# A nanobody against a MurR/RpiR family regulator

One glutamate stands out on a helix of the target, a MurR/RpiR family transcriptional regulator from Caldifermentibacillus hisashii. Side chains from both CDR1 and CDR2 of the starting nanobody converge on it. All structures and changes in binding described here come from computation, not experiment.

Target sequence: MQFQERIQKYEYKLNDTDDQIIEYIINHKQEITNISIQTLASRLYTVPNTIVRLSKKLGYDGFSHLKNSLKDELVNREIPVENSTYSIIKKHLN

Starting nanobody: EVQLVESGGGVVQPGGSLRLSCVASRINFSSYMFAWYRQTPGNQRDWLATIFRRRSAKYADSVKGRFTVSRDNAKNTVYLQMNSLRPEDTALYYCRDNLNEYWGQGTLVTVSS

Predicted starting complex, target first:
């Protein structure tokens, strides 16, 4: 099950904090697969347990399962790369 | 597939106001987050605002206090209310579905005296 399908399937469990983490993940998919849960939590001004709970709400066993699943989605995806995704990430983080 | 159609652009004097609309079709609209961007010639698209599913919003510093993003789930529409417009706000404005990475076609805003 792809990340986006999980968000729609399990949306009834998601709160505002979950939505902010999801937005970050969507806009930083490539980077997410290469960073630790501690680094992600720091970037989101939260704690690792919040990210673990989101991962489980989406039906993953934890953040490592989420990362590996995203990595597989990116490998299997044809790449229509747009500059807009990268510039969104830069602007959103600043 | 999701379609996003921006409208409401036009020519306005400095200090004026415009409300942009973004109509989304063929979706469970309430499940989606949306964002507004703008682009000037030769530049990247700049993020302006995000409206989350539960109606909270984030804004870029350049538009905080002047622009307001909102949503009407019954009309499948996202709005960008732009007040106190300045010549530097002249740009092509885009709506985006953050979950599916689709872009609308854009609507042109020109702020000139």
């Amino acid at each position: 099950m792809q990340f986006q399908e999980r968000i729609q399937k399990y949306e009834y469990k998601l709160n505002d904090t979950d939505d902010q983490i999801i937005e970050y993940i969507i806009n930083h998919k490539q980077e997410i697969t290469n960073i630790s849960i501690q680094t992600l939590a720091s970037r989101l001004y939260t704690v690792p347990n919040t990210i673990v709970r989101l991962s489980k709400k989406l039906g993953y066993d934890g953040f490592s399962h989420l990362k590996n699943s995203l990595k597989d989605e990116l490998v299997n995806r044809e790449i229509p790369v747009e500059n807009s995704t990268y510039s969104i990430i830069k602007k959103h983080l600043n | 597939e999701v379609q996003l159609v921006e409208s409401g652009g036009g020519v306005v004097q400095p200090g004026g106001s415009l409300r942009l609309s973004c109509v989304a079709s063929r979706i469970n609209f309430s499940s989606y987050m949306f964002a507004w961007y703008r682009q000037t010639p030769g530049n990247q698209r700049d993020w302006l605002a995000t409206i989350f599913r539960r109606r909270s919003a984030k804004y870029a510093d350049s538009v905080k206090g002047r622009f307001t993003v909102s949503r009407d789930n019954a009309k499948n529409t996202v709005y960008l209310q732009m007040n106190s417009l300045r010549p530097e706000d002249t740009a092509l404005y885009y709506c985006r579905d953050n979950l599916n990475e689709y872009w609308g076609q854009g609507t042109l805003v020109t702020v000139s005296s």

Numbering runs sequentially along each chain, without an antibody scheme. That glutamate is the target's Glu23. Each step makes replacements in the working design, the best nanobody so far, and is compared with it.

## CDR2 and the acidic patch

Q: The binder's Arg53 forms salt bridges with the target's Glu11 and Asp19 and rests against its Leu14. Does Arg53Trp bring stronger predicted binding?

A: No, predicted binding weakens, and no reliable pose emerges. A bulky, neutral ring probably cannot stand in for a positive charge between carboxylates.

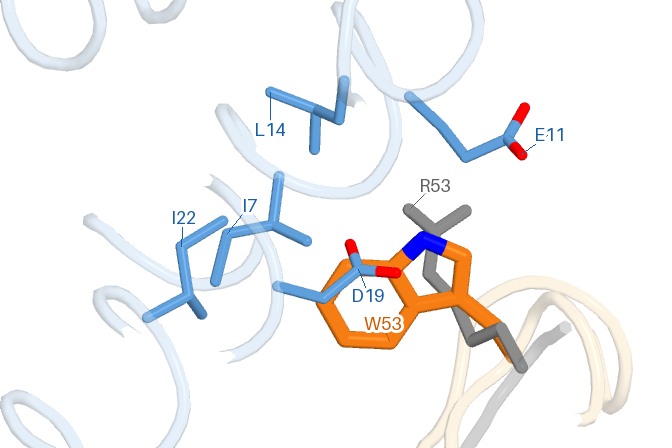
Arg53Trp near Glu11, Leu14 and Asp19, with the old side chain gray, the new one orange and target residues blue. The close-ups each come from a single predicted structure, whose polar contacts are dashed; the text counts only contacts that most of the models share.

Q: Phe52 lies against the target's Asp19, Gln20 and Glu23. Does the Phe52His variant show enhanced computed affinity?

A: No, computed affinity is diminished, and the binder's placement is uncertain. The smaller, more polar ring may cover this helix surface less well.

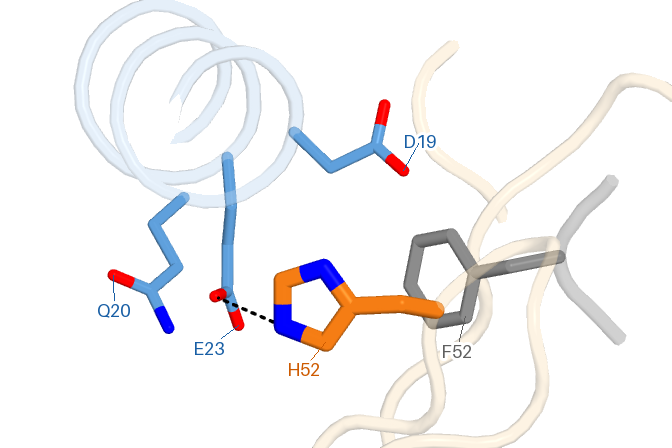
Phe52His near the target's Asp19, Gln20 and Glu23.

Q: Which way is Arg53Lys expected to shift affinity, at the position bridging the target's Glu11 and Asp19?

A: Downward, with no dependable pose. Lysine keeps the charge, so arginine's reach and broad hydrogen-bonding head probably matter too.

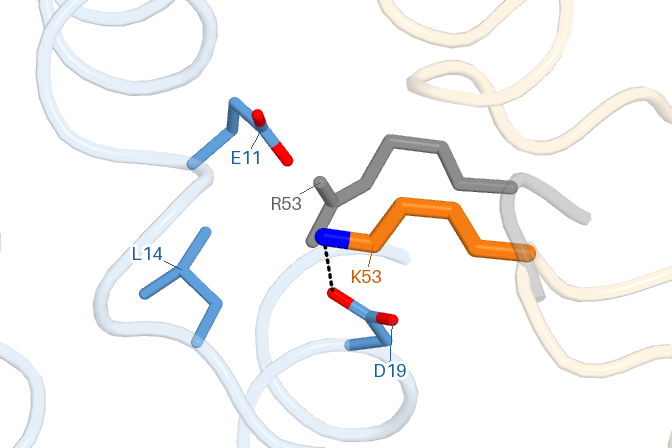
Arg53Lys near the target's Glu11, Leu14 and Asp19.

Q: Besides Arg53's salt bridges, Leu99 contacts the target's Ile7 and Ile26, and Asn100 grazes its Gln4. Does Arg53Asn/Leu99Arg/Asn100Tyr strengthen modelled binding?

A: No, modelled binding weakens and the pose is unresolved. Losing Arg53 could suffice, but the replacements cannot be judged separately.

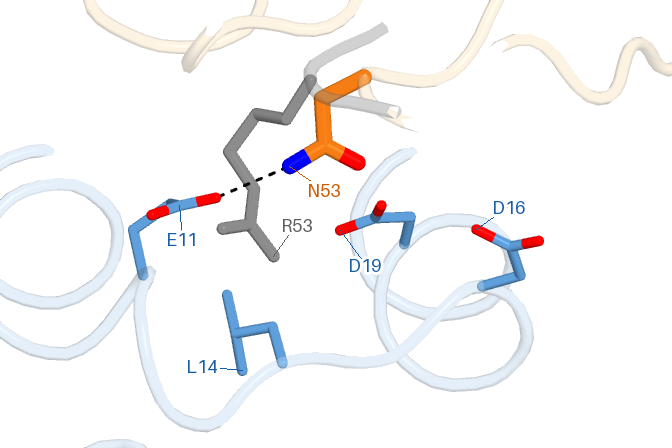
Arg53Asn near the target's Glu11, Leu14, Asp16 and Asp19.

## CDR3 and the contacts around Glu11 and Glu23

Q: Glu101 forms a salt bridge with the target's Arg77. Does Glu101Tyr enhance predicted affinity?

A: No, predicted affinity is comparable. The tyrosine leans on the target's Gln4 and Pro80, perhaps offsetting the lost bridge. Glu101 stays.

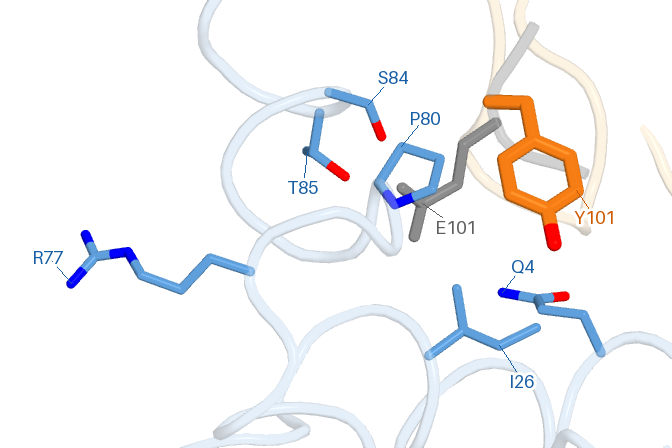
Glu101Tyr near the target's Gln4, Arg77 and Pro80.

Q: Arg54 skims the target's Asp16, Lys58 pairs with its Glu23, and Glu101 with its Arg77. Predict how Arg54Ala/Lys58Asn/Glu101Arg shifts affinity.

A: Affinity likely drops, and no trustworthy pose remains. Salt bridges are removed and an arginine may face the target's Arg77, though no single cause is isolated.

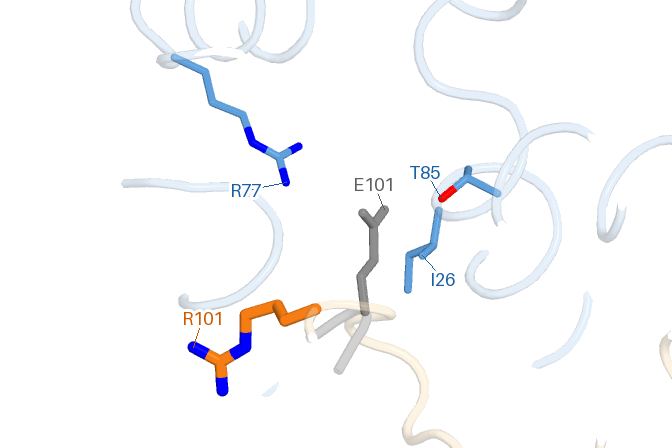
Glu101Arg, overlaid on the earlier pose, near the target's Ile26, Arg77 and Thr85.

Q: Thr50 hydrogen-bonds to the target's Glu23, Asn100 brushes its Gln4, and Glu101 bridges to its Arg77. Does Thr50Ile/Asn100Gln/Glu101Thr bring stronger computed binding?

A: No, computed binding weakens, without a clear pose. Isoleucine has no hydroxyl to offer Glu23, which is one possible cause among the three changes.

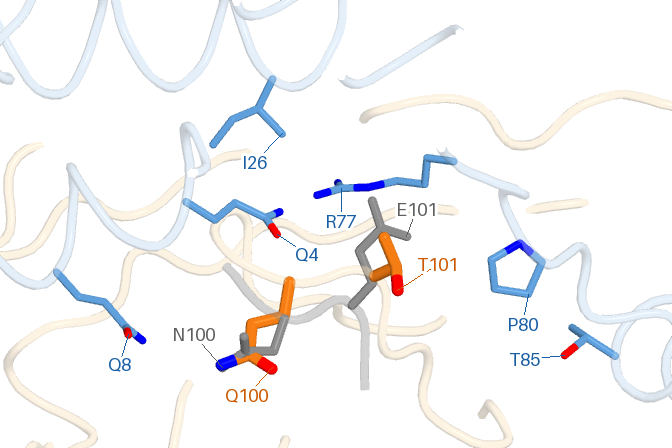
Asn100Gln and Glu101Thr near the target's Gln4, Gln8 and Arg77.

Q: Asn100 makes only glancing contact with the target's Gln4. Does Asn100Leu enhance modelled affinity?

A: No, modelled affinity is comparable. Leucine is just as peripheral, while the pose moves and Leu99 leaves the target's Ile26. Asn100 stays.

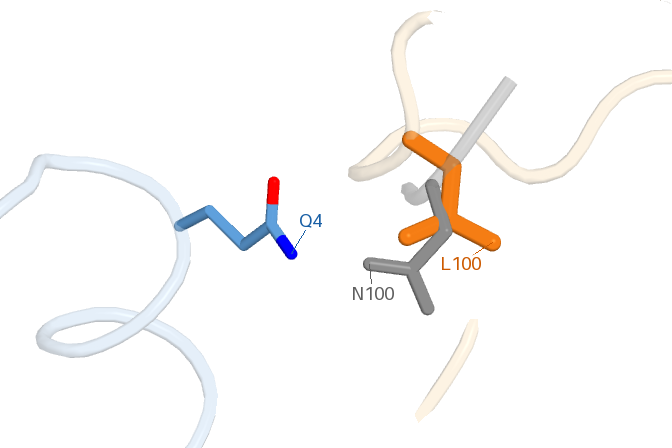
Asn100Leu near the target's Gln4.

Q: Ser31 hydrogen-bonds to the target's Glu11, while Lys58 and Glu101 pair with its Glu23 and Arg77. Which way should Ser31Asp/Lys58Asn/Glu101Pro move affinity?

A: Downward, by prediction, with the pose in doubt. Aspartate may repel Glu11, but the lost salt bridges or the rigid proline could also contribute.

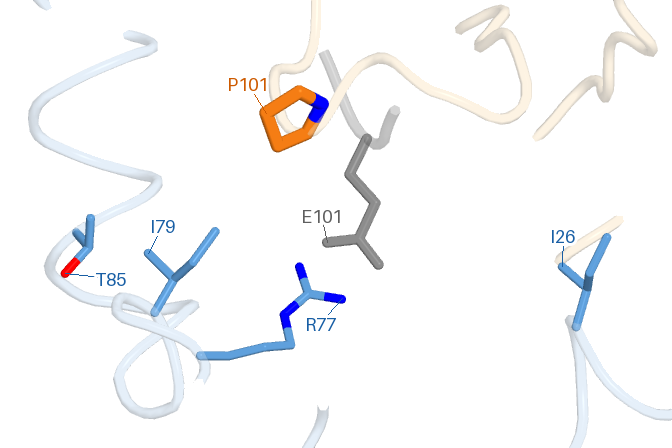
Glu101Pro near the target's Ile26, Arg77 and Ile79.

Q: Leu99 sits against the target's Ile7 and Ile26. Does Leu99Met bring stronger predicted binding?

A: No, predicted binding matches the working design. In a shifted pose, methionine keeps Ile7, loses Ile26 and hydrogen-bonds through its backbone to the target's Gln4, apparently an even trade. Leu99 stays.

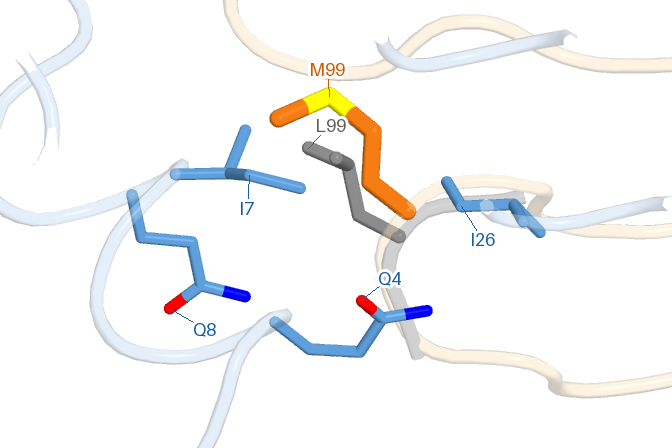
Leu99Met near the target's Gln4, Ile7 and Ile26, with the old binder overlaid on the new pose.

Q: Arg53 still links the target's Glu11 and Asp19. Does Arg53Glu enhance computed affinity?

A: No, computed affinity is diminished and no convincing pose appears. Charge reversal probably turns attraction into repulsion.

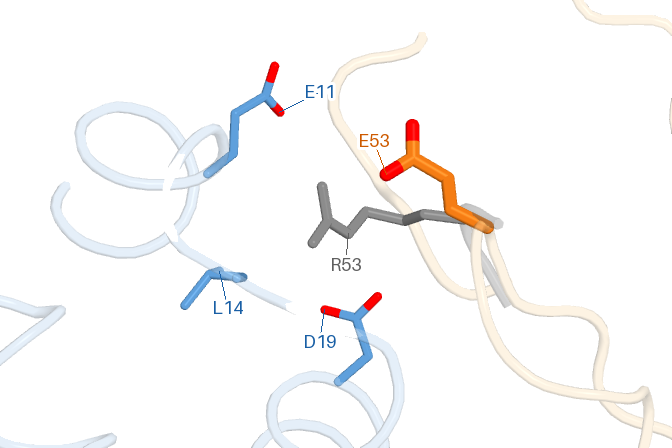
Arg53Glu, overlaid on the earlier pose, near the target's Glu11, Leu14 and Asp19.

Q: Leu99 spans the target's Ile7 and Ile26. Predict how Leu99Ile shifts affinity.

A: Affinity likely rises, and this becomes the working design. Like methionine, isoleucine touches Ile7 and bonds through its backbone to the target's Gln4. Here, however, the pose shift also brings Arg96 to the target's Asn27, and Glu101 to its Ile26 and Lys29. Branching near the backbone may hold the loop in a shape that allows these contacts.

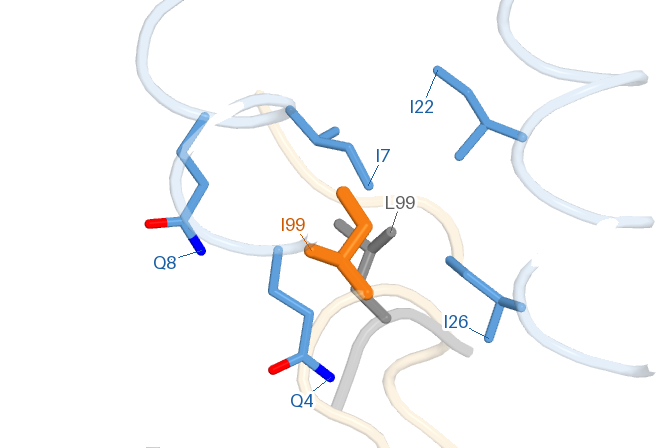
Leu99Ile near the target's Gln4, Ile7 and Ile26.

## Along the helix from Asp19 to Asn27

Q: Phe52 covers the target's Asp19, Gln20 and Glu23, while Arg53 pairs with Asp19 and Lys58 with Glu23. Does Phe52Gly/Arg53His/Lys58Leu strengthen modelled binding?

A: No, modelled binding weakens sharply, leaving no credible pose. Removing the ring and both charges together probably strips CDR2 of much of its grip.

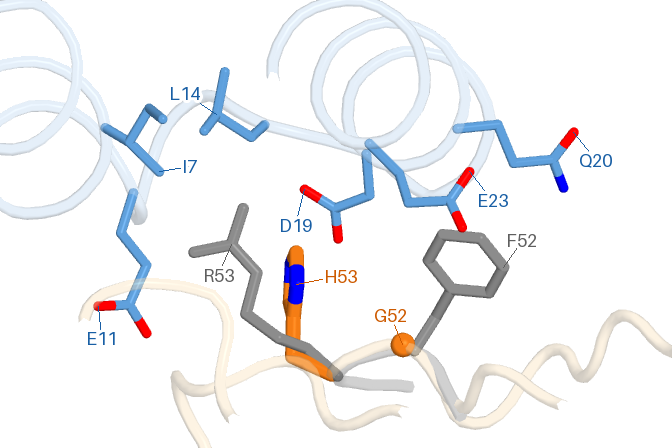
Phe52Gly and Arg53His, overlaid on the earlier pose, near the target's Glu11, Asp19 and Glu23.

Q: Arg96 hydrogen-bonds to the target's Asn27. Does Arg96Ile enhance predicted affinity?

A: No, predicted affinity is diminished. Isoleucine finds no lasting partner, the pose shifts, and Glu101 slips off the target's Ile26, although Trp103 reaches its Ile89. The long polar side chain seems to help position CDR3.

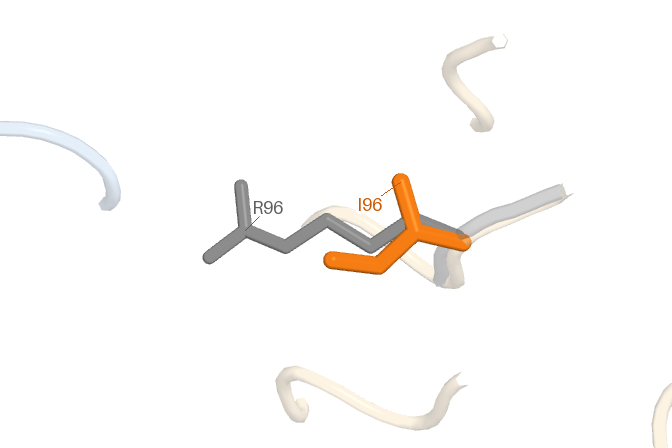
Arg96Ile, with the old binder overlaid on the new pose and no target residue near enough to draw.

## The Gln4 and Asp16 sides of the site

Q: Asn100 now hydrogen-bonds to the target's Gln8. Which way is Asn100Tyr expected to shift affinity?

A: Strongly upward in the prediction, and the replacement is kept. The ring settles on the target's Gln4. Met33 moves from the target's Glu23 to Ile22, Ile99 moves from its Ile7 to Gln8, and Arg53 gains packing on its Glu11. The benefit may come from this wider reseating as much as from the ring. Its earlier appearance alongside Arg53Asn/Leu99Arg was evidently a poor guide to its effect here.

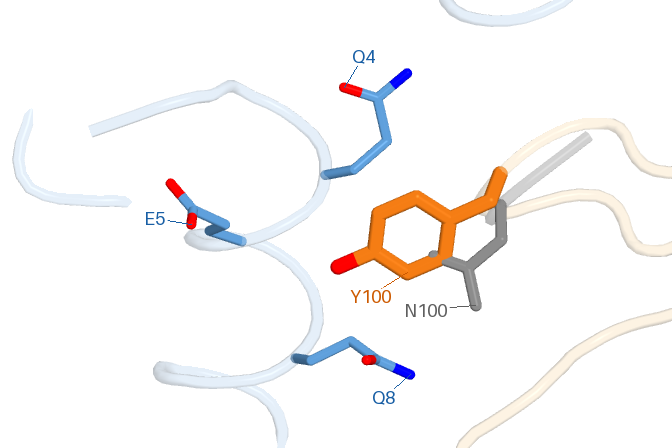
Asn100Tyr near the target's Gln4, Glu5 and Gln8.

Q: Phe52 rests on the target's Asp19, Gln20 and Glu23, Arg55 has no stable partner, and Asn98 grazes the target's Glu23 and Ile26. Does Phe52Tyr/Arg55Gly/Asn98Glu bring stronger computed binding?

A: Yes, computed binding strengthens, and all three are carried forward. Tyr52 keeps the ring's contacts, reaches the target's Asp16 and hydrogen-bonds to Glu23. The backbones of Gly55 and Arg54 bond to Asp16, and Arg53 bonds to the target's Gln8. Glu98 bonds to the target's Asn27 but sits near the like-charged Glu23. The Lys58 salt bridge is lost, as is packing by Tyr32 and Ile99 on Gln8. The new hydrogen bonds plausibly outweigh these costs, but no single replacement can be credited.

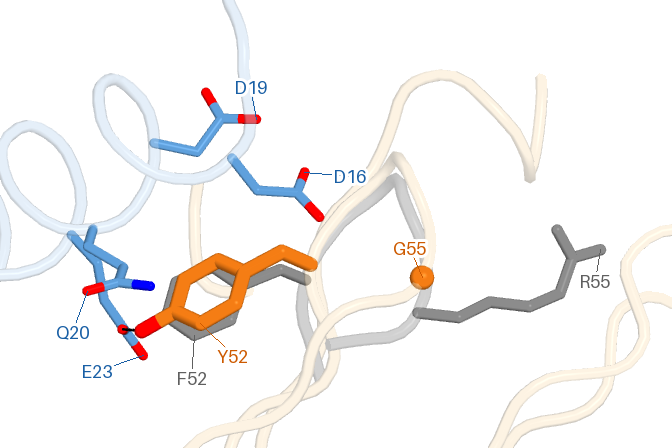
Phe52Tyr and Arg55Gly near the target's Asp16, Asp19, Gln20 and Glu23.

Q: Arg54 now hydrogen-bonds to the target's backbone at Glu11 and Leu14, and through its own backbone to the target's Asp16. Does Arg54Pro enhance modelled affinity?

A: No, modelled affinity is diminished. Proline only skims Asp16 and Asp19, and neighbouring Tyr52 and Arg53 also lose contacts. It lacks both a backbone NH and a hydrogen-bonding side chain, which likely explains the drop.

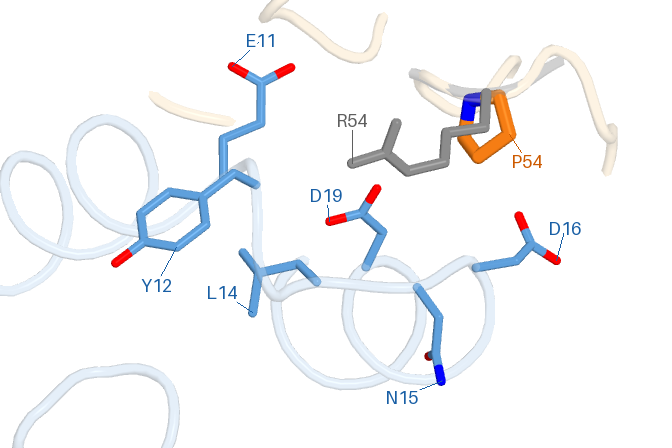
Arg54Pro near the target's Glu11, Leu14 and Asp16.

Q: Tyr100 lies on the target's Gln4. Predict how Tyr100Ile shifts affinity.

A: Affinity is likely unchanged, so Tyr100 stays. Isoleucine hardly reaches Gln4 and Ile99 stops packing there, but Tyr32 meets the target's Gln8 and Trp103 its His92. A ring thus seems dispensable in this design. The contacts do not explain why isoleucine matches tyrosine when leucine earlier only matched asparagine.

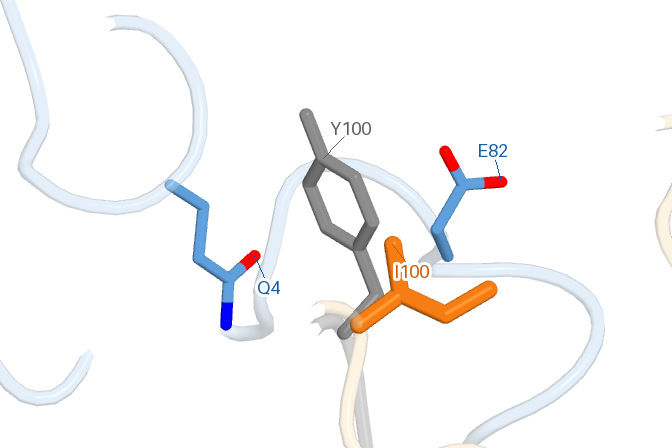
Tyr100Ile near the target's Gln4 and Glu82, with the old binder overlaid on the new pose.

Q: Arg53 now pairs with the target's Asp19, lies on its Glu11, and hydrogen-bonds to its Gln8 and the backbone of its Ile7. Does Arg53Lys strengthen predicted binding in this setting?

A: No, predicted binding weakens. Lysine forms salt bridges with both Glu11 and Asp19 but loses the bonds to Ile7 and Gln8. Ser31's hydrogen bond to Glu11 and Arg54's to the target's Asp16 also disappear. Again, charge alone seems insufficient.

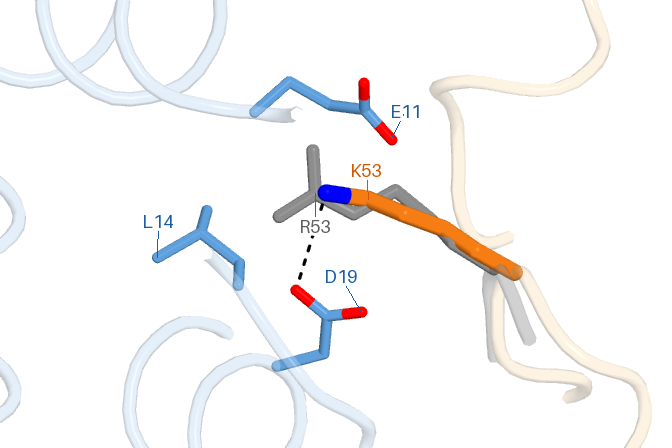
Arg53Lys near the target's Glu11, Leu14 and Asp19, with the old binder overlaid on the new pose.

## The whole interface

The best design carries Phe52Tyr/Arg55Gly/Asn98Glu/Leu99Ile/Asn100Tyr. It is predicted to bind far better than the starting nanobody, with a confidently modelled interface.

Final nanobody: EVQLVESGGGVVQPGGSLRLSCVASRINFSSYMFAWYRQTPGNQRDWLATIYRRGSAKYADSVKGRFTVSRDNAKNTVYLQMNSLRPEDTALYYCRDEIYEYWGQGTLVTVSS

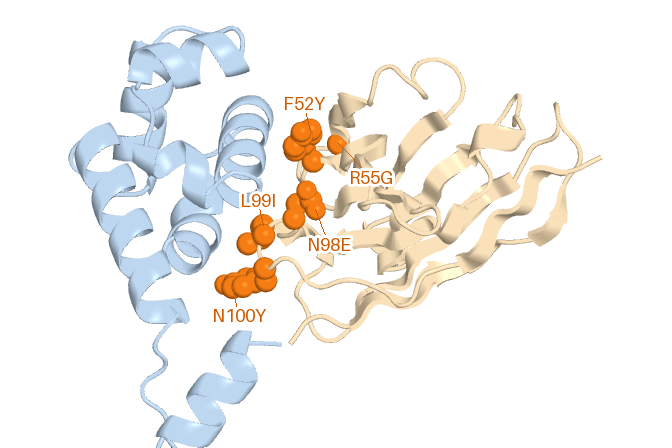
The final complex, with the target pale blue, the binder pale orange and side chains that differ from the start as orange spheres.

In CDR2, the predictions favor arginine at 53 for the target's Glu11 and Asp19, and a six-membered aromatic ring at 52 over its Asp19, Gln20 and Glu23. The loop from Arg54 through Gly55 to Ser56 offers backbone hydrogen bonds to the target's Asp16. Ser31 and Thr50 supply hydroxyls to the target's Glu11 and Glu23, and Met33 packs near its Ile22, though none of these three is tested alone.

In CDR3, they favor a long polar side chain at 96 for the target's Asn27, isoleucine at 99 against its Ile7, and tyrosine or isoleucine at 100 beside its Gln4. Glu101 pairs with the target's Lys29, although tyrosine is tolerated there in the starting design. The separate values of Tyr52, Gly55 and Glu98 remain unknown.

The predictions argue against every tested substitute for Arg53, even lysine, and against histidine at 52, proline at 54 and isoleucine at 96. They also disfavor removing several polar contacts at once from this acidic surface.